Client: What is the starting design, and how does it sit on its target?

Consultant: It is a nanobody against a nucleotidyltransferase domain-containing protein from Actinomycetota, possibly just one domain of it.

Target: MRPAAVLERRRAERAGLLASARAFVARLPDALGLRAVAVFGSVARGDFNVWSDVDVLIVAEGLSDDYWSRLAALGDVPSGIEPVVWTSSEWSRQRARGNPIALEAERHGVWLVGSPEQLAV

Starting nanobody: EVQLVESGGGLVQPGGSLRLSCAASGVTFGIKAWGWFRQAPGKGREFVATHDIFDNSGRTNYADSVKGRFTISRDNAGNSVYLQMNSLRAEDTAVYYCLFLDTDDDDPFGGRFYWGQGTQVTVSS

Predicted complex (target, then binder):
């Protein structure tokens, strides 16, 4: 396989993984009160493999205090999507604590909805 | 990185039993919650059973459709989760996914969920 064909395949693979995250976000219930969404982790950094899950940070306002109920409220979560679901105040707290998920999303995230600047306080 | 290995699925007749297993390795903080979800053909992924240890006694929940027939359990170390499925029905046919929450102590929102790849359970005569 030619080197250029390898790079094109890698770009197409990443684009496909990002497209799956976009499709998932498009189906999220309006009741969540969505503020922001970022793809983070290996797909966002570009160091994924074909087996990698797509890590998706969701920041929303209408979330339950119960994290199982929170996951259920997402509706269908496609195979290979790994959601992290935070309120705006949880985002602020986790960022202030130096939580690696928050720091990675800020540094390397592909923001599908909103931006880290819009969440900054 | 966290690795999840599911096993125990297969083909079984109505009224039969299966025991699903899921083992985790490479966790960062420590597993504080365990779950099983399932997805039938053409349907969304649905809750089956969950357990967590964020309060003193732990908390276990089951979907109404499986109460009394399914039992979630874990090993002492918390690195494996099991689903004992009894009195299986055709409507239990689905891909079953284990789920682990790896998080710091008292903060269920500080960590990350990890999903298994899924194991097929088929209930058919």
């Amino acid at each position: 396989m030619r080197p250029a064909a390898v790079l094109e395949r890698r770009r197409a693979e990443r684009a496909g993984l990002l497209a799956s995250a976009r499709a998932f976000v498009a189906r999220l219930p309006d009741a969540l009160g969505l503020r922001a969404v970022a793809v983070f982790g290996s797909v966002a950094r570009g160091d994924f493999n074909v087996w990698s899950d797509v890590d998706v940070l969701i920041v929303a306002e209408g979330l339950s205090d119960d994290y199982w109920s929170r996951l259920a409220a997402l509706g269908d979560v496609p195979s290979g999507i790994e959601p992290v679901v935070w309120t705006s105040s949880e985002w602020s707290r986790q960022r202030a604590r130096g939580n690696p998920i928050a720091l990675e999303a800020e540094r390397h995230g592909v923001w599908l909805v909103g931006s880290p600047e819009q969440l900054a306080v | 990185e966290v690795q999840l290995v599911e096993s125990g699925g297969g083909l079984v007749q109505p009224g039969g039993s299966l025991r699903l297993s899921c083992a985790a390795s490479g966790v960062t903080f420590g597993i504080k919650a365990w779950g099983w979800f399932r997805q039938a053909p053409g349907k969304g992924r649905e809750f089956v059973a969950t357990h967590d240890i964020f309060d003193n006694s732990g908390r276990t929940n089951y979907a109404d459709s499986v109460k009394g027939r399914f039992t979630i359990s874990r090993d002492n170390a918390g690195n494996s989760v099991y689903l004992q499925m009894n009195s299986l029905r055709a409507e239990d046919t689905a891909v079953y996914y284990c789920l682990f929450l790896d998080t710091d102590d008292d903060d269920p929102f500080g960590g990350r969920f990890y999903w298994g790849q899924g194991t097929q359970v088929t209930v058919s005569s």

Numbering is sequential along each chain, with no antibody scheme. All structures and outcomes here are computed, not measured.

The binder's A33, T50, F54, L99, L101, P108, F109 and F113, drawn from all three CDR loops, gather around a target helix bearing Y67 and W68. CDR3 reaches further: its D107 pairs with target R97, and its R112 with target D55.

Client: What does W34M do in the binder's CDR1?

Consultant: The predicted effect is neutral, so W34 stays. Tryptophan and methionine both only graze target W68, which suggests little depends on that contact. Binder W115 comes to rest against target L71, without a net benefit.

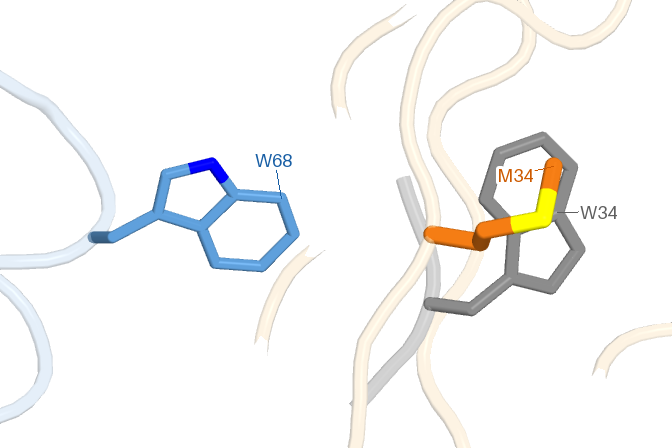
W34M near target W68, with the old side chain gray, the new one orange and target residues blue. These views use one predicted model apiece and draw its polar contacts as dashes; the description keeps to bonds found in a majority of the models.

Client: And R112G, in CDR3?

Consultant: The modelled interaction gets stronger, making this the best design so far. The salt bridge to target D55 disappears, and glycine just brushes the target strand at P83 and V84. Binder F109 loses a backbone hydrogen bond to Q94 but meets D65, while binder L99 reaches L71 and binder D104 pairs with R97. Shedding a long side chain may let the loop settle better, outweighing the lost bridge.

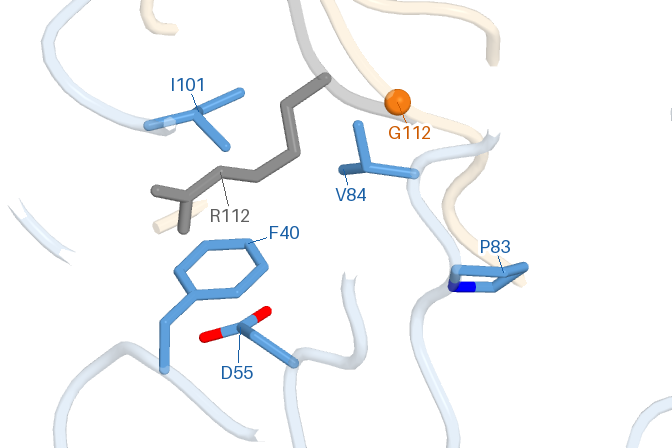
R112G with target F40, D55, P83, V84 and I101.

Client: What about T50L in CDR2?

Consultant: It is predicted to be severely damaging. Threonine lies against target W68, whereas with leucine no reliable binding arrangement emerges. Extra hydrophobic bulk might seem suited to a tryptophan, but there may simply be no room.

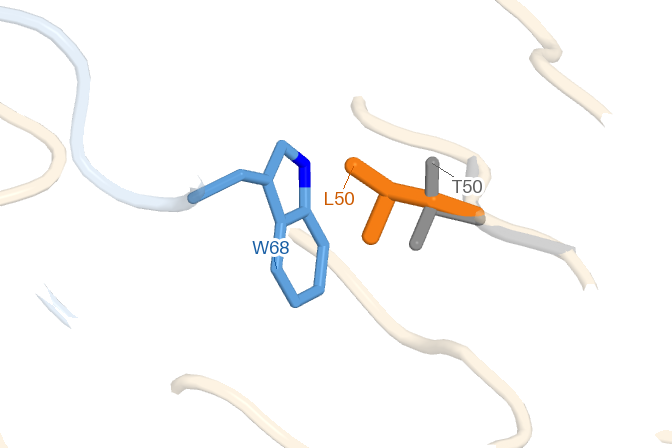
T50L and target W68, with the variant laid onto the earlier design's pose.

Client: How does nearby D52L fare?

Consultant: The calculation strongly disfavors it. Aspartate sits against target Y67 and hydrogen-bonds to it, and the leucine variant has no dependable placement. Leucine's side chain cannot form hydrogen bonds, so this aromatic patch probably needs a polar partner here.

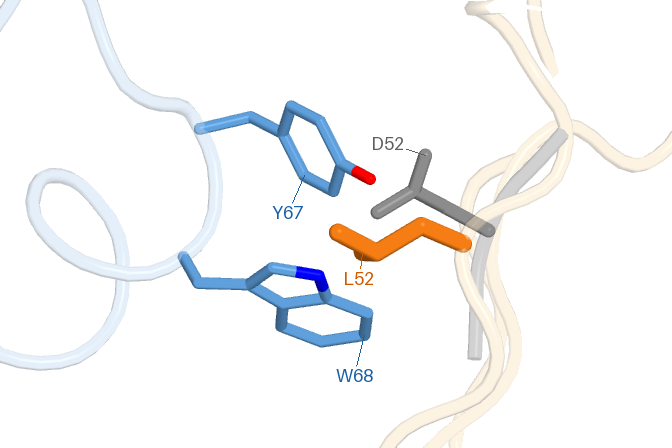
D52L with target Y67 and W68, the variant laid onto the earlier design's pose.

Client: What happens with L101Y in CDR3?

Consultant: The predicted effect is positive, and Y101 joins G112 in the best design so far. Both side chains lean on target Y67, but a ring offers a broader, flatter face. That may help seat the whole binder, since its E1 now hydrogen-bonds to target S42, its F29 meets I101 and its F113 meets P83.

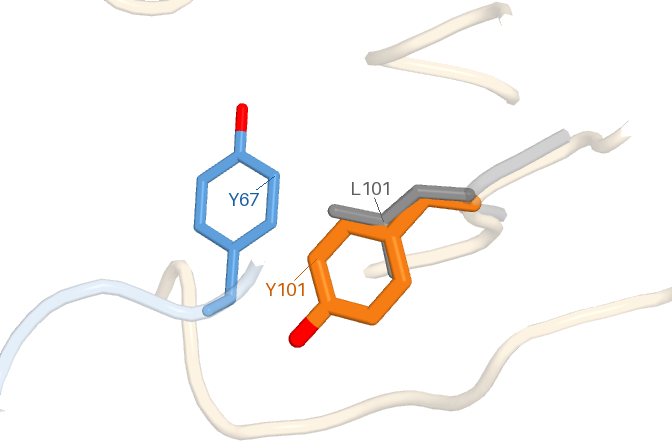
L101Y beside target Y67.

Client: And G112T on that design?

Consultant: That is expected to hurt badly. Glycine passes lightly over target P83 and V84, but with threonine the complex cannot be placed with confidence. A branched side chain may crowd the strand or restrict a bend that glycine allows.

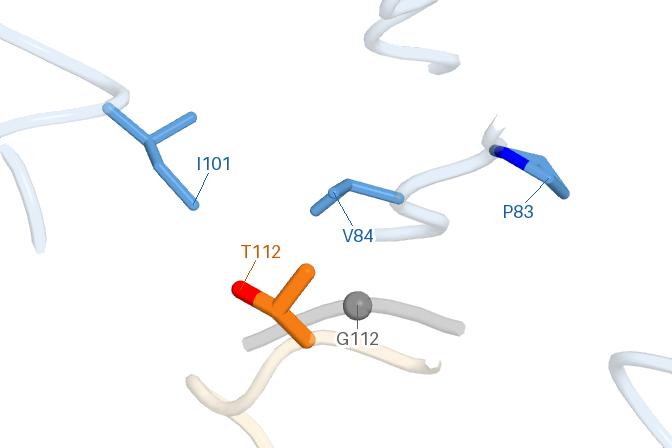
G112T with target P83, V84 and I101.

Client: What does F29L do in CDR1?

Consultant: The modelled interaction gets much weaker. Phenylalanine covers target P100 and I101, while leucine keeps no lasting hold on the target. Being hydrophobic seems insufficient, and the ring's reach and flat surface probably matter.

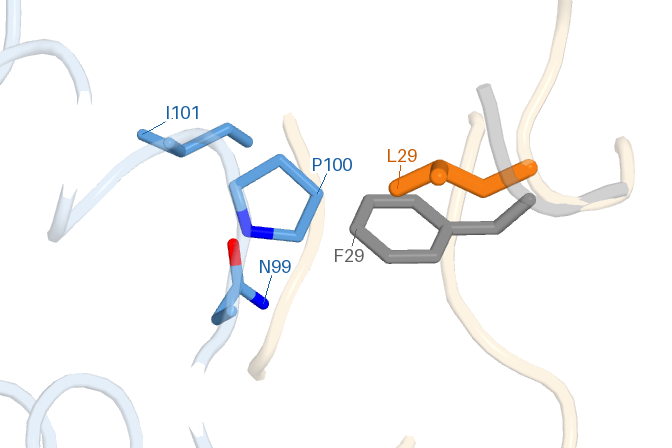
F29L with target N99, P100 and I101.

Client: How about A33G in the same loop?

Consultant: Its predicted effect is negative. Alanine's methyl group nestles against target Y67 and W68, which glycine hardly reaches. Binder D52 and F54 also lose their packing against Y67, and binder E1 its bond to S42. New contacts from binder K32 to Y67 and W115 to S79 do not compensate. The methyl probably fills a small gap and steadies its neighbors.

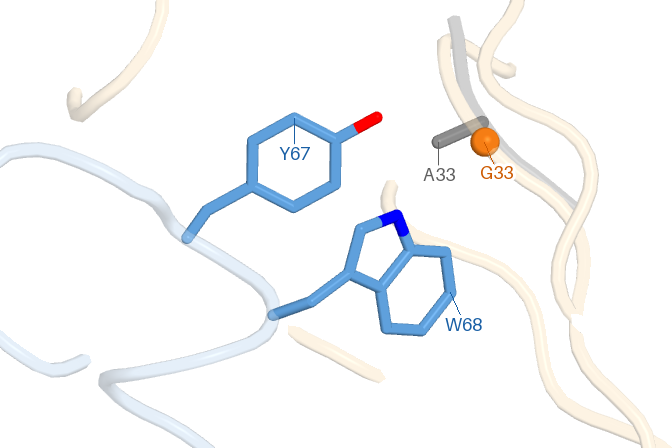
A33G with target Y67 and W68.

Client: What about D104Y in CDR3?

Consultant: The calculation favors it, and the best design so far becomes R112G+L101Y+D104Y. Aspartate's salt bridge to target R97 gives way to a tyrosine lying against R97 and N99. An aromatic face can suit both arginine's flat charged group and an amide, which may explain the gain. Binder F109 recovers its backbone bond to Q94, although binder L99 leaves L71 and W115 loses a backbone bond to E82.

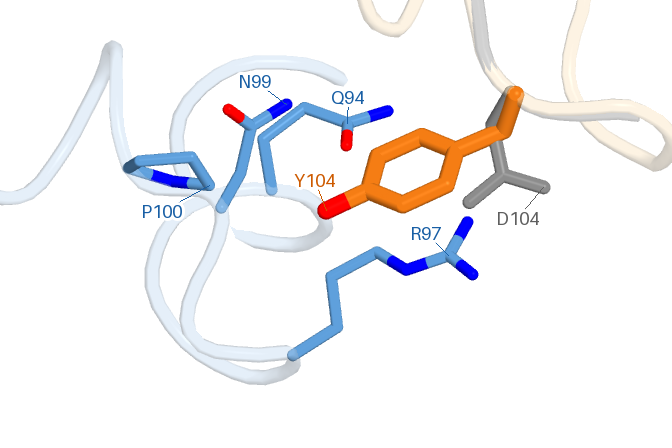
D104Y with target Q94, R97, N99 and P100.

Client: With Y104 present, what does G112T do?

Consultant: Again the predicted damage is large. Threonine skims target I101 instead of P83 and V84. Binder F29 comes off P100 and I101, and binder P108 off Y67. A side chain here appears to disturb the fit well beyond its own position.

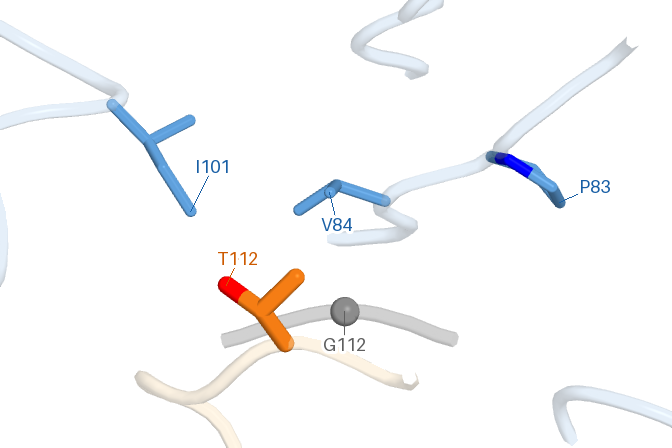
G112T in the Y104 design, with target P83, V84 and I101.

Client: And the swap Y104E?

Consultant: It is expected to hurt, so tyrosine stays. Glutamate hydrogen-bonds to target N99 but does not replace the ring's packing against R97 and N99, and binder F109 loses touch with D66. Both acids trail tyrosine here, suggesting that surface coverage matters more than negative charge.

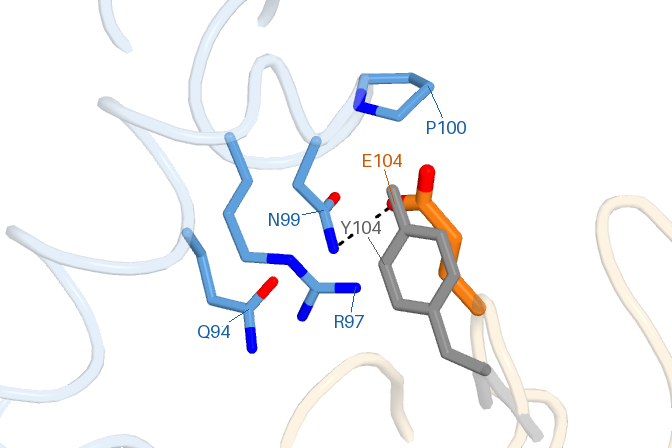
Y104E with target Q94, R97, N99 and P100.

Client: What does S57R do in CDR2?

Consultant: It is predicted to be tolerated, without benefit, and is not kept. Neither serine nor arginine engages the target consistently, so the added charge has no evident partner. Binder F37 picks up target W68, to no overall effect.

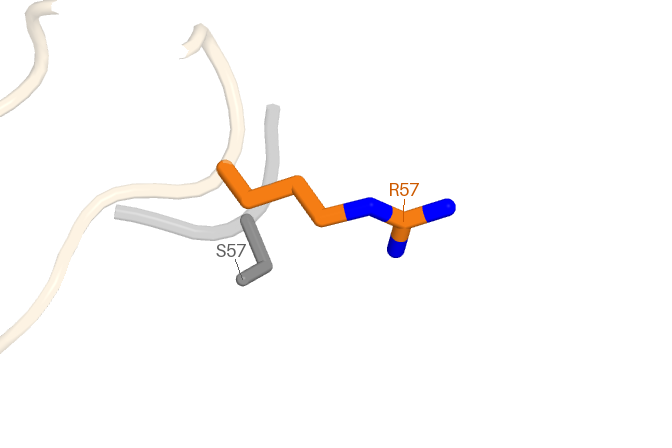
S57R, with no target residue close enough to draw.

Client: How does F29Y fare?

Consultant: The modelled interaction is about as strong as before, and F29 remains. Tyrosine preserves the contact with target P100 and I101 and adds a hydrogen bond to N99, while binder F37 again meets W68. Together with the leucine variant, this points to the ring as the useful part and the hydroxyl as optional.

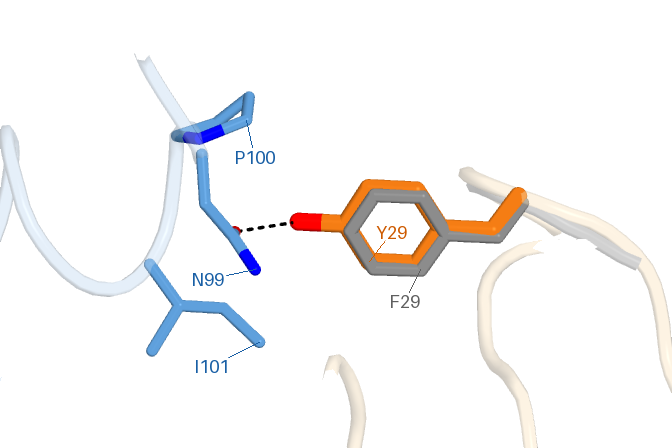
F29Y with target N99, P100 and I101.

Client: What about D106G in CDR3?

Consultant: The calculation is indifferent, so the best design so far stands. D106's salt bridge to target R97 goes, and glycine holds nothing, but binder D105 takes over the pairing. Binder Y104 gains P100 while P108 loses Y67. The neighboring acid seems able to cover the loss.

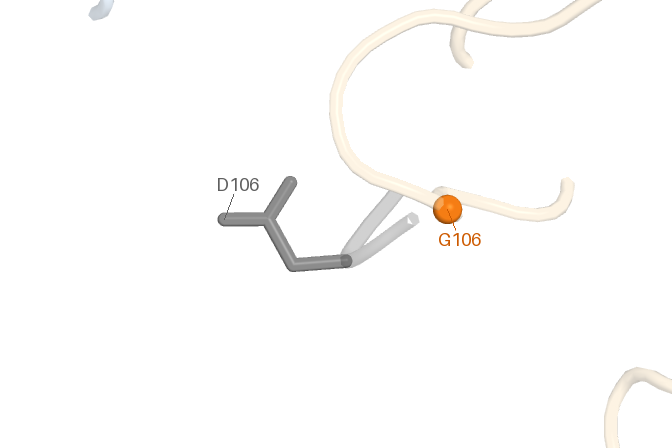
D106G, with the old binder laid onto the new pose and no target residue close enough to draw.

Client: And Y114Q, near the end of that loop?

Consultant: No real change is predicted, and it is not carried forward. Glutamine rests against target E82 as tyrosine does, so a ring appears unnecessary. Binder Y104 gains G98 and P100, but binder D106 loses R97, F109 loses D66, and E1 approaches the like-charged target D53.

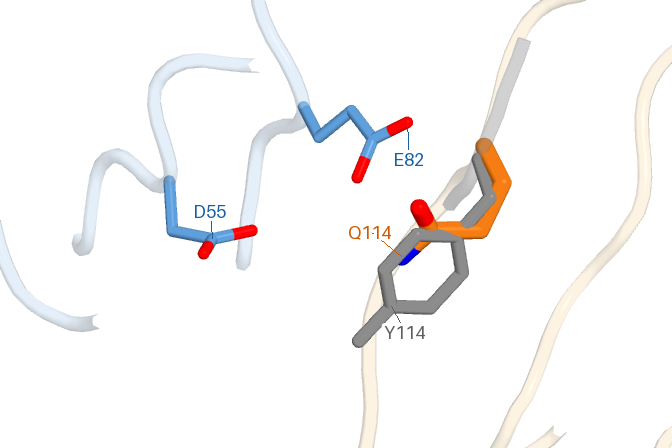
Y114Q with target D55 and E82.

Client: What happens with D106S?

Consultant: This too is predicted to be tolerated, and D106 stays. Serine lets go of target R97, against which binder D105 now lies. Binder L99 gains L71 and Y104 gains P100, while P108 loses Y67. As with glycine, this particular salt bridge looks dispensable.

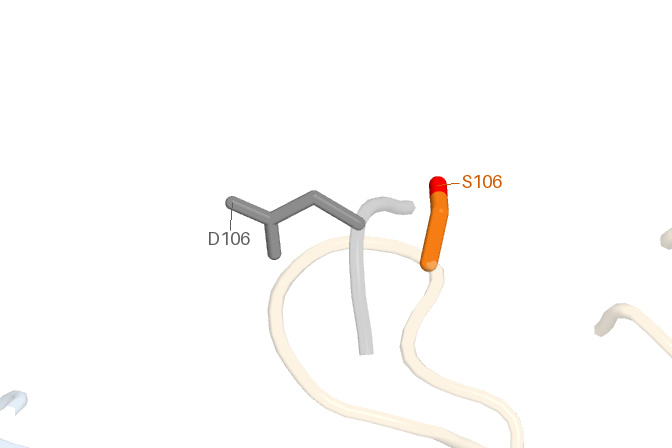
D106S, with the old binder laid onto the new pose and no target residue close enough to draw.

Client: How about Y101D?

Consultant: The predicted effect is strongly negative. Aspartate still touches target Y67 and even hydrogen-bonds to it, but binder D52 and P108 both lose that residue. New contacts from binder F37 to W68 and R45 to D76 do not make up for it. A small acid probably cannot support the cluster around Y67 as a ring does.

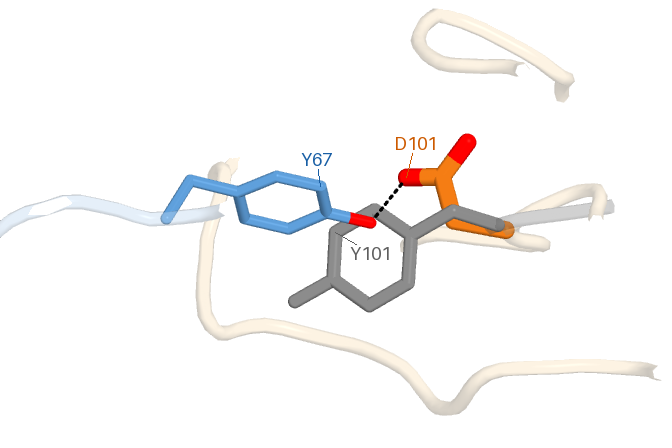
Y101D beside target Y67.

Client: And Y101L, restoring the original residue?

Consultant: The modelled interaction becomes far weaker, so Y101 stays. Leucine still meets target Y67, but binder F109 loses its backbone bond to Q94, and binder F113 its backbone pairing with P83. Tyrosine may hold CDR3 in register for those bonds.

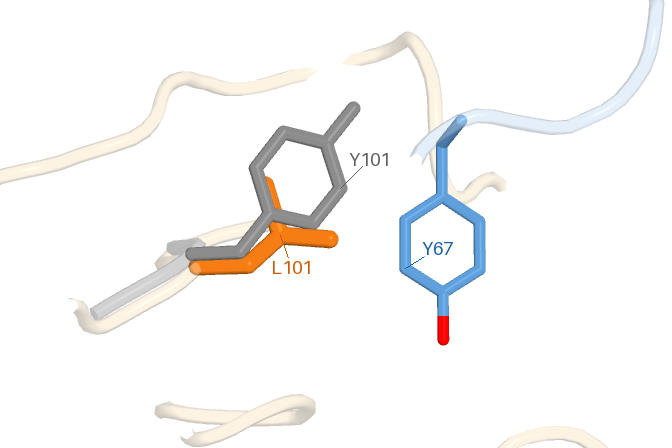
Y101L beside target Y67.

Client: Which design comes out best overall?

Consultant: R112G+L101Y+D104Y. Its modelled interaction is far stronger than the starting design's, though the predicted interface is only moderately confident.

Final nanobody: EVQLVESGGGLVQPGGSLRLSCAASGVTFGIKAWGWFRQAPGKGREFVATHDIFDNSGRTNYADSVKGRFTISRDNAGNSVYLQMNSLRAEDTAVYYCLFYDTYDDDPFGGGFYWGQGTQVTVSS

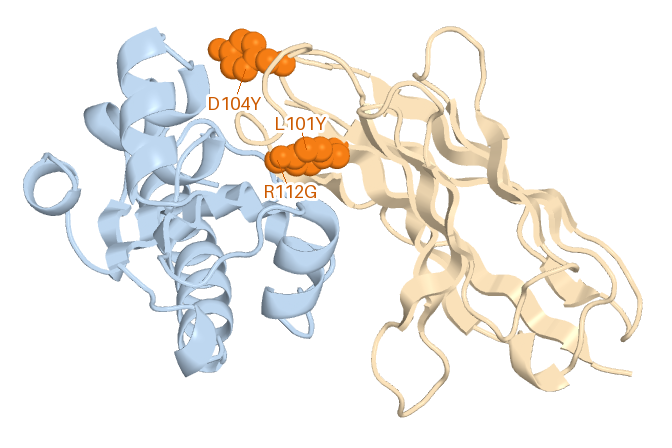
The final complex, with the target pale blue, the binder pale orange and side chains that differ from the start as orange spheres.

Client: So what does this target want from a binder?

Consultant: The predictions favor a close fit around target Y67 and W68: alanine's methyl at binder position 33, compact threonine at 50, hydrogen-bonding aspartate at 52 and tyrosine at 101. Binder F54, L99, P108, F109 and F113 complete that cluster, with D107 pairing with target R93 and R97, though no variant tests those residues.

They also favor an aromatic ring at binder 29 over target P100 and I101, tyrosine at 104 against R97 and N99, and glycine at 112 beside the target strand. Binder positions 34, 57, 106 and 114 accept the swaps tried, without gain.

The calculation argues against leucine at 29, 50, 52 or 101, glycine at 33, acids at 101 or 104, and arginine or threonine at 112. An added salt bridge or hydrogen bond is no guarantee here, and well-placed rings with room for CDR3 to settle appear to count for more.